Interviewer: An exposed methionine sits near the end of our target, the phytocyanin domain of early nodulin-like protein 9 from Arabidopsis thaliana. The binder facing it is a nanobody, and each chain is numbered sequentially.

The target is: REFTVGGATGWTVPSGSQVYSQWAEQSRFQIGDSLLFVYQSNQDSVLQVTRDAYDSCNTDSPTAKFADGKTSVTLNHSGPYYFISGNKDNCKKNEKLVVIVMA

The starting nanobody is: DVQLVESGGGLVQPGGSLRLSCAASGRTSSIVAMGWFRQAPGKEREFIGAILVDYGTRYYALSEKGRFTISRDNSKNTLYLQMNSLRPEDTAVYYCAALDENSGGGPAEQYWGQGTLVTVSS

Backbone model:
């Protein structure tokens, strides 16, 4: 399945600290599923990061970087997946997401 | 390695409540999530819900909304499943699972308990 991150509001600085965590709580993510991040490519980006970088909003060394405005990330393995905005201030304003895949 | 031991299963009447426990032991510092699954006779194993250890985010299967609650005692490395308004179709073996983050950056490993039987019957 493909899940649109944040639903209709997409990937943006959220209205509250729990918007993306509450979005994620509504779904079970399985191996082979995809996350779709929708945003304006000239104003935002998606970084896949480690747990430490997620916690600190460290944008310096992502494991993957996307800025194409419509980013699809396939969940190929069990595990946690950590995403932040490439704009550090946006990440500090809770534009960040953790999903978990349990098989 | 991580060891998981479920407890709290048993016989309960329809409409009743039951609280399951899952104690984690061994190398628990790298556990990033814990969850509950169940398997009824003749059916595939079914996801119930999970919790992220560090962030407290809870995930539930849509079919279980409102009746089941997952919680965790961080001090005891123990996961709980509170089941309310139980129905005969909730009869199953309930399994605890833990997701261990691989320090080498590879796929996380998932560990399973042996299961605890819940029977809902008058």

How do they meet?

Designer: The structures and outcomes here are all computed, not measured, with each effect resting on how a structure prediction model rates the interface. That methionine, target Met102, forms a hydrophobic patch with Val98 and Ile100, covered by binder residues including Ala33, Phe37, Leu52 and Leu99. Around it, the binder's CDR2 loop reaches target Glu25, Arg51 and Asp55, while CDR3 runs past target His77 and Ser78.

Interviewer: The opening round makes Leu52Phe, Asp54Gly and Arg58Lys in the binder's CDR2. What happens?

Designer: Predicted binding is about the same, so the start remains the current lead. Phe52 keeps leucine's contacts with target Val98 and Ile100 and adds Val99. Gly54 gives up the salt bridge to target Arg51, and position 58 loses its backbone hydrogen bond to target Glu25. The gains and losses may cancel.

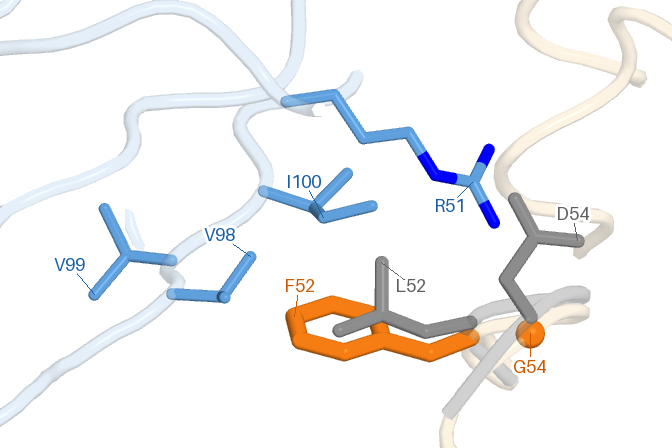
Leu52Phe and Asp54Gly beside target Arg51, Val98, Val99 and Ile100, with old side chains gray, new ones orange and target residues blue. Throughout, dashed lines are the polar contacts of just the one model drawn; a bond that most other predictions lack is treated as absent in the text.

Interviewer: What about Thr57Asn in CDR2 with Pro107Asn in CDR3?

Designer: The modelled interface improves slightly, and this becomes the current lead. Threonine simply rests against target Glu25, and proline against target His77. Each asparagine keeps that contact and adds a hydrogen bond. Amides plausibly suit these polar partners, though this round cannot divide the credit.

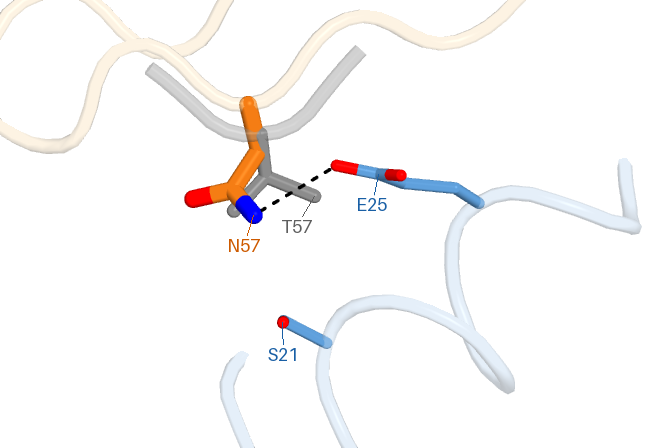
Thr57Asn with target Ser21 and Glu25.

Interviewer: How does Tyr55Glu, in CDR2, fare?

Designer: It scores below the current lead. The binder's tyrosine lies against target Tyr54 and hydrogen-bonds to target Asp55. Glutamate bonds to target Tyr82 instead, but brings a negative charge close to that aspartate. Repulsion and the loss of the tyrosine's contacts are both likely costs.

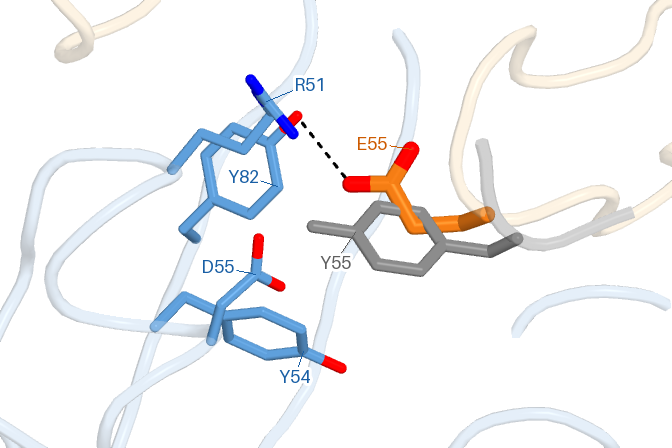
Tyr55Glu among target Arg51, Tyr54, Asp55 and Tyr82.

Interviewer: And Arg58Lys by itself?

Designer: The prediction hardly moves, and arginine stays. Either residue only grazes target Glu25, so exchanging one positive side chain for another probably matters little here.

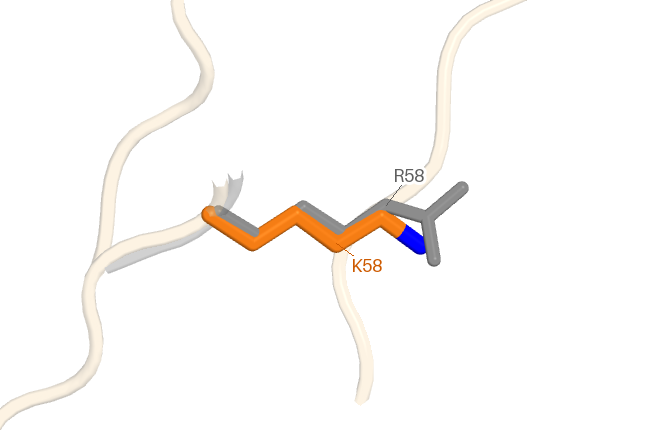
Arg58Lys, with no target residue near enough to draw.

Interviewer: Suppose Leu52Tyr and Arg58Tyr come with Ala97Val, at the base of CDR3.

Designer: That variant is less likely to bind, by the model, and is dropped. Tyr52 keeps leucine's contacts, adds target Val99 and hydrogen-bonds to the backbone of target Ile100. Binder positions 58 and 97 remain marginal. Elsewhere, binder Asn57 loses its bond to target Glu25, and binder Phe37 leaves target Met102. The added bulk may disturb the fit, but no single substitution can be blamed.

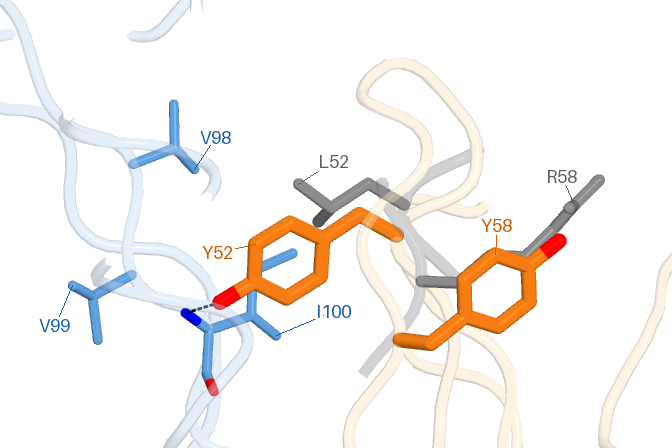
Leu52Tyr and Arg58Tyr with target Val98, Val99 and Ile100.

Interviewer: What does Ala50Phe do in CDR2?

Designer: It comes out level with the current lead and is not kept. Alanine scarcely reaches target Met102, whereas the ring presses on both Ile100 and Met102. However, binder Ala33 and Phe37 lose their respective contacts with those residues, so the ring seems mainly to replace existing packing.

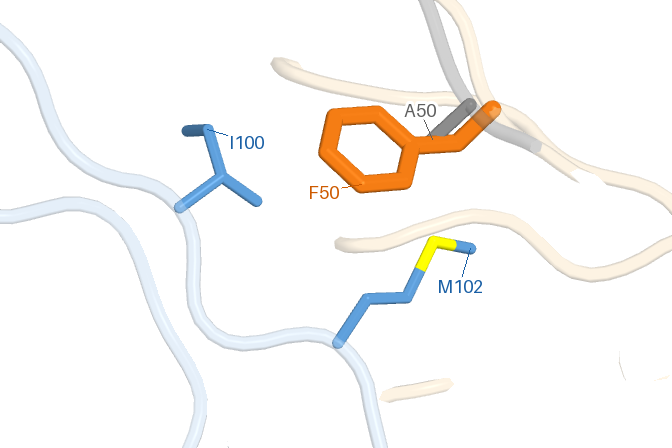
Ala50Phe beside target Ile100 and Met102.

Interviewer: How about Asn57Thr together with Arg58Lys?

Designer: Predicted binding is weaker, so the current lead stands. Thr57 still touches target Glu25 but lacks asparagine's hydrogen bond, although the backbone of binder Lys58 now makes one to that glutamate. Since Arg58Lys alone is neutral on this same design, losing Asn57 is the likely cause.

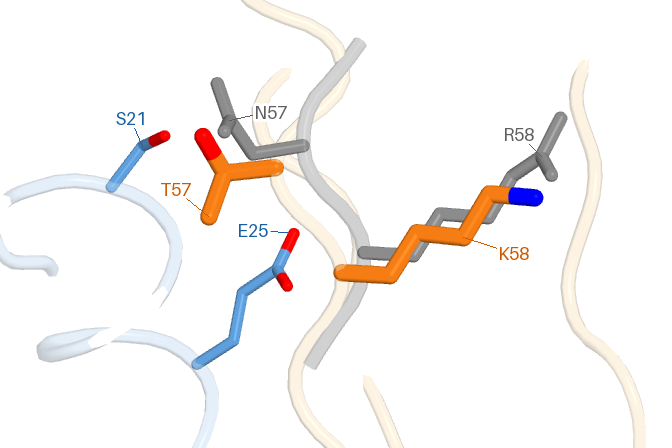
Asn57Thr and Arg58Lys with target Ser21 and Glu25.

Interviewer: What follows from Asn107Pro and Glu109Pro in CDR3?

Designer: The modelled interface rates about the same, and neither is carried forward. Pro107 loses asparagine's hold on target His77, while Pro109 settles against target Met102, where glutamate has no stable contact. The backbone of binder Gly105 now bonds to target His77, and binder Gln110 lets go of target Met102 and Ala103. The loop appears to find a comparable arrangement.

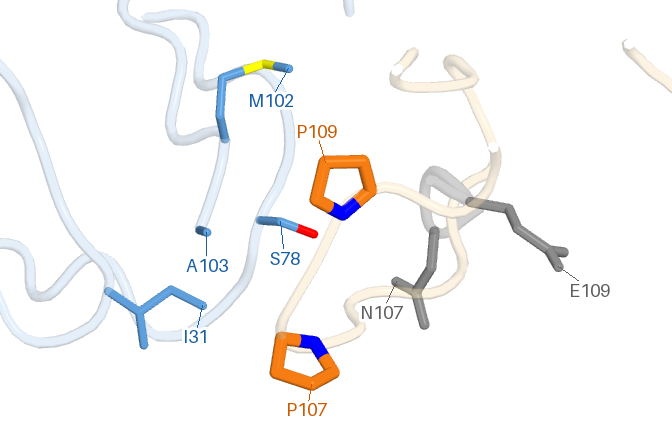
Asn107Pro and Glu109Pro near target Ile31, Ser78, Met102 and Ala103, with the old binder laid onto the new pose.

Interviewer: And Ala33Leu in CDR1, paired with Ala50Ser?

Designer: The pair scores far below the current lead. Leu33 extends alanine's contact with target Ile100 to Met102, and Ser50, like alanine, only brushes that methionine. Binder Leu99 loses target Gly79, but the contacts do not explain so large a fall. Crowding at position 33 or a hydroxyl beside the hydrophobic patch could contribute.

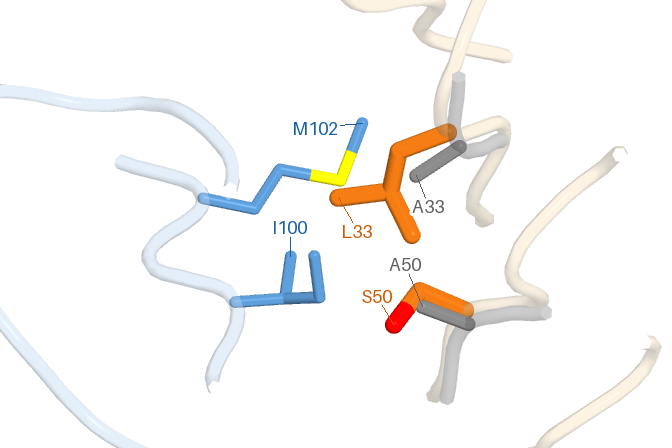
Ala33Leu and Ala50Ser beside target Ile100 and Met102.

Interviewer: What happens with Asp54Gly and Asn107Pro?

Designer: Predicted binding is essentially unchanged, as is the current lead. The salt bridge to target Arg51 goes, and Pro107 touches target His77 without a hydrogen bond. Binder Tyr55 and the backbone of binder Val53 now bond to that arginine, which may compensate.

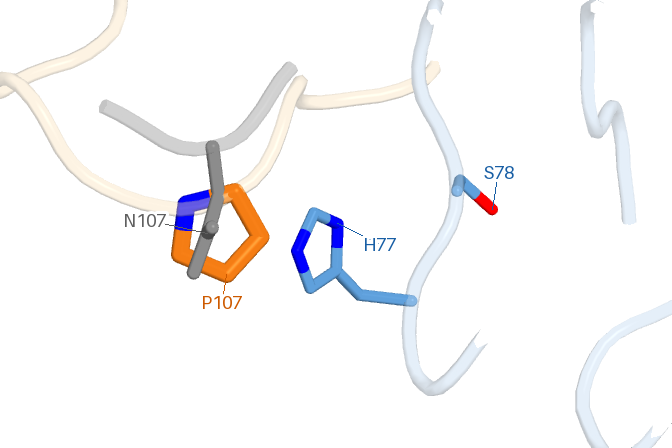
Asn107Pro with target His77 and Ser78.

Interviewer: Take Val32Ala in CDR1, with Asp54Ser and Arg58Thr.

Designer: The modelled interface improves, and all three pass into the current lead. Ala32 keeps valine's contact with target Pro80, and Thr58 stays peripheral. Ser54 replaces the salt bridge to target Arg51 with a hydrogen bond. Binder Glu101, already paired with that arginine, now also lies against it and bonds to target Tyr82. Smaller neighbours may let the glutamate settle in, but their effects are not separated.

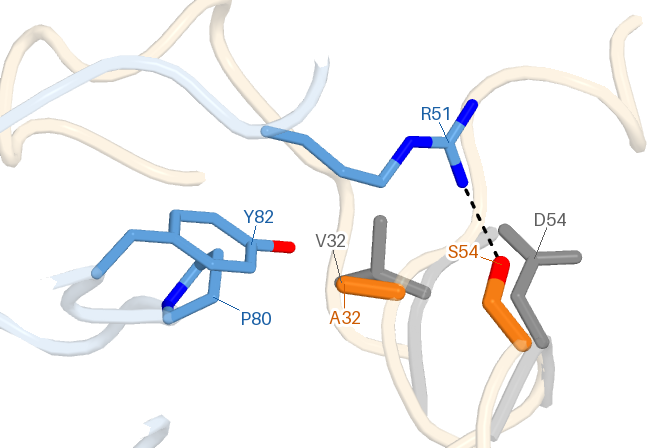
Val32Ala and Asp54Ser with target Arg51, Pro80 and Tyr82.

Interviewer: How does Asp100Tyr, in CDR3, compare?

Designer: It roughly ties, so it is not adopted. Both side chains only skim target Pro80. Binder Asn102 and Gly105 gain hydrogen bonds to target Ser78 and His77, respectively, while binder Asn107 loses its bond to that histidine and packing on target Met102 thins.

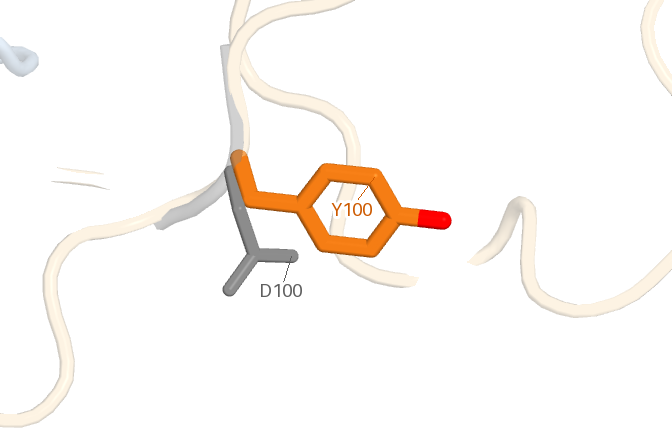
Asp100Tyr, with no target residue close enough to show.

Interviewer: What about Ser54Gly with Asn57Arg?

Designer: The modelled interface deteriorates, and both are set aside. Arg57 trades asparagine's hydrogen bond to target Glu25 for a salt bridge, and also reaches target Ser21 and the backbone of target Val98. Meanwhile target Arg51 loses both serine's hydrogen bond and its salt bridge with binder Glu101. Those losses may outweigh the new ion pair, though either substitution could be responsible.

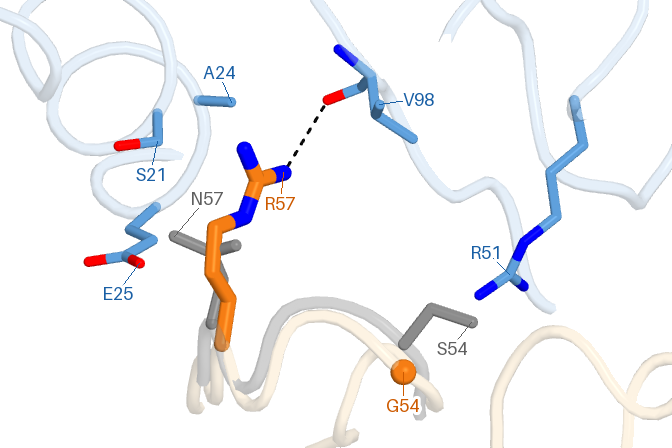
Asn57Arg and Ser54Gly among target Ser21, Glu25, Arg51 and Val98.

Interviewer: And Asp100Met?

Designer: Predicted binding is stronger, and methionine joins the current lead. Like aspartate, it hardly meets target Pro80. Binder Asn107 shifts its hydrogen bond from target His77 to the backbone of target Ser78, but the contacts offer no clear explanation. Removing the charge seems insufficient, since tyrosine does that too, so an effect on loop shape is possible.

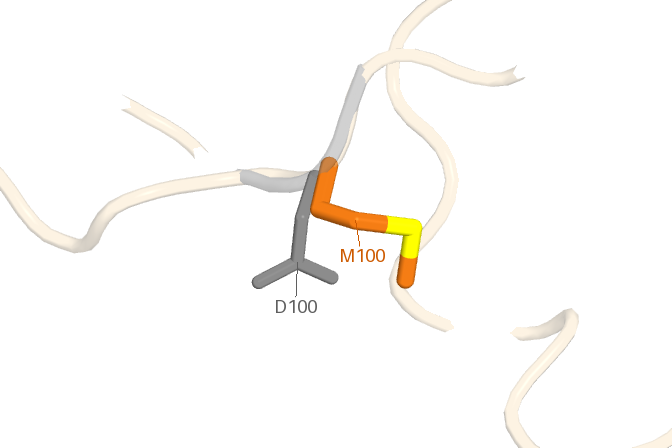
Asp100Met, with no target residue near enough to appear.

Interviewer: What do Tyr55Trp and Asn57Lys do together?

Designer: By the model, this variant is less likely to bind, and the current lead holds. Trp55 touches target Arg51, Tyr54 and Val98 but loses tyrosine's hydrogen bond to target Asp55. Lys57 leaves target Glu25 to bond with target Gln18. Losing the bonds to both acidic residues is a plausible cause.

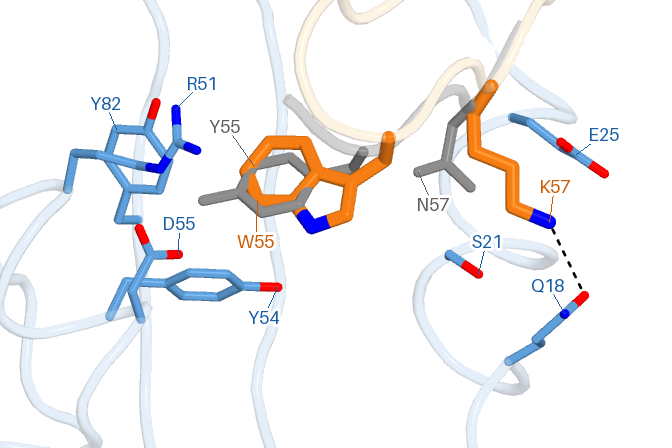
Tyr55Trp and Asn57Lys with target Gln18, Glu25, Arg51, Tyr54 and Asp55.

Interviewer: Which design ranks highest overall?

Designer: The one carrying Val32Ala, Asp54Ser, Thr57Asn, Arg58Thr, Asp100Met and Pro107Asn. It scores far above the start, and its interface is predicted with confidence.

Its sequence is: DVQLVESGGGLVQPGGSLRLSCAASGRTSSIAAMGWFRQAPGKEREFIGAILVSYGNTYYALSEKGRFTISRDNSKNTLYLQMNSLRPEDTAVYYCAALMENSGGGNAEQYWGQGTLVTVSS

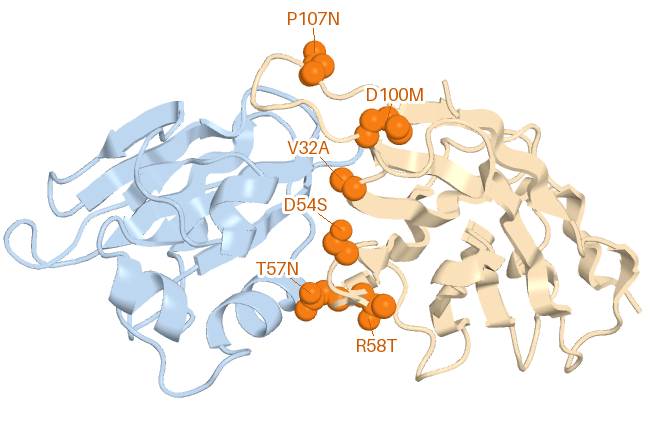
The whole final complex, with the target pale blue, the binder pale orange and side chains that differ from the start as orange spheres.

Interviewer: What does this target want from a binder?

Designer: The predictions favor a hydrophobic centre with well-matched polar groups around it. Binder Ala33, Phe37, Leu52, Tyr59 and Leu99 cover target Val98, Ile100 and Met102, and none of the variants adding bulk at binder positions 33, 50 or 52 scores higher.

At the rim, they favor binder Tyr55 and Asn57 as neutral hydrogen-bond donors to target Asp55 and Glu25. Target Arg51 is served by binder Glu101 alongside a small Ser54. In CDR3, methionine is preferred at position 100 for unclear reasons, and binder Asn107 and Ala108 hold target Ser78, although position 107 tolerates proline in the combinations tried.

On the binder, the predictions argue against an acid at position 55, against the tested combinations with long positive side chains at 57, and most strongly against leucine at 33 paired with serine at 50.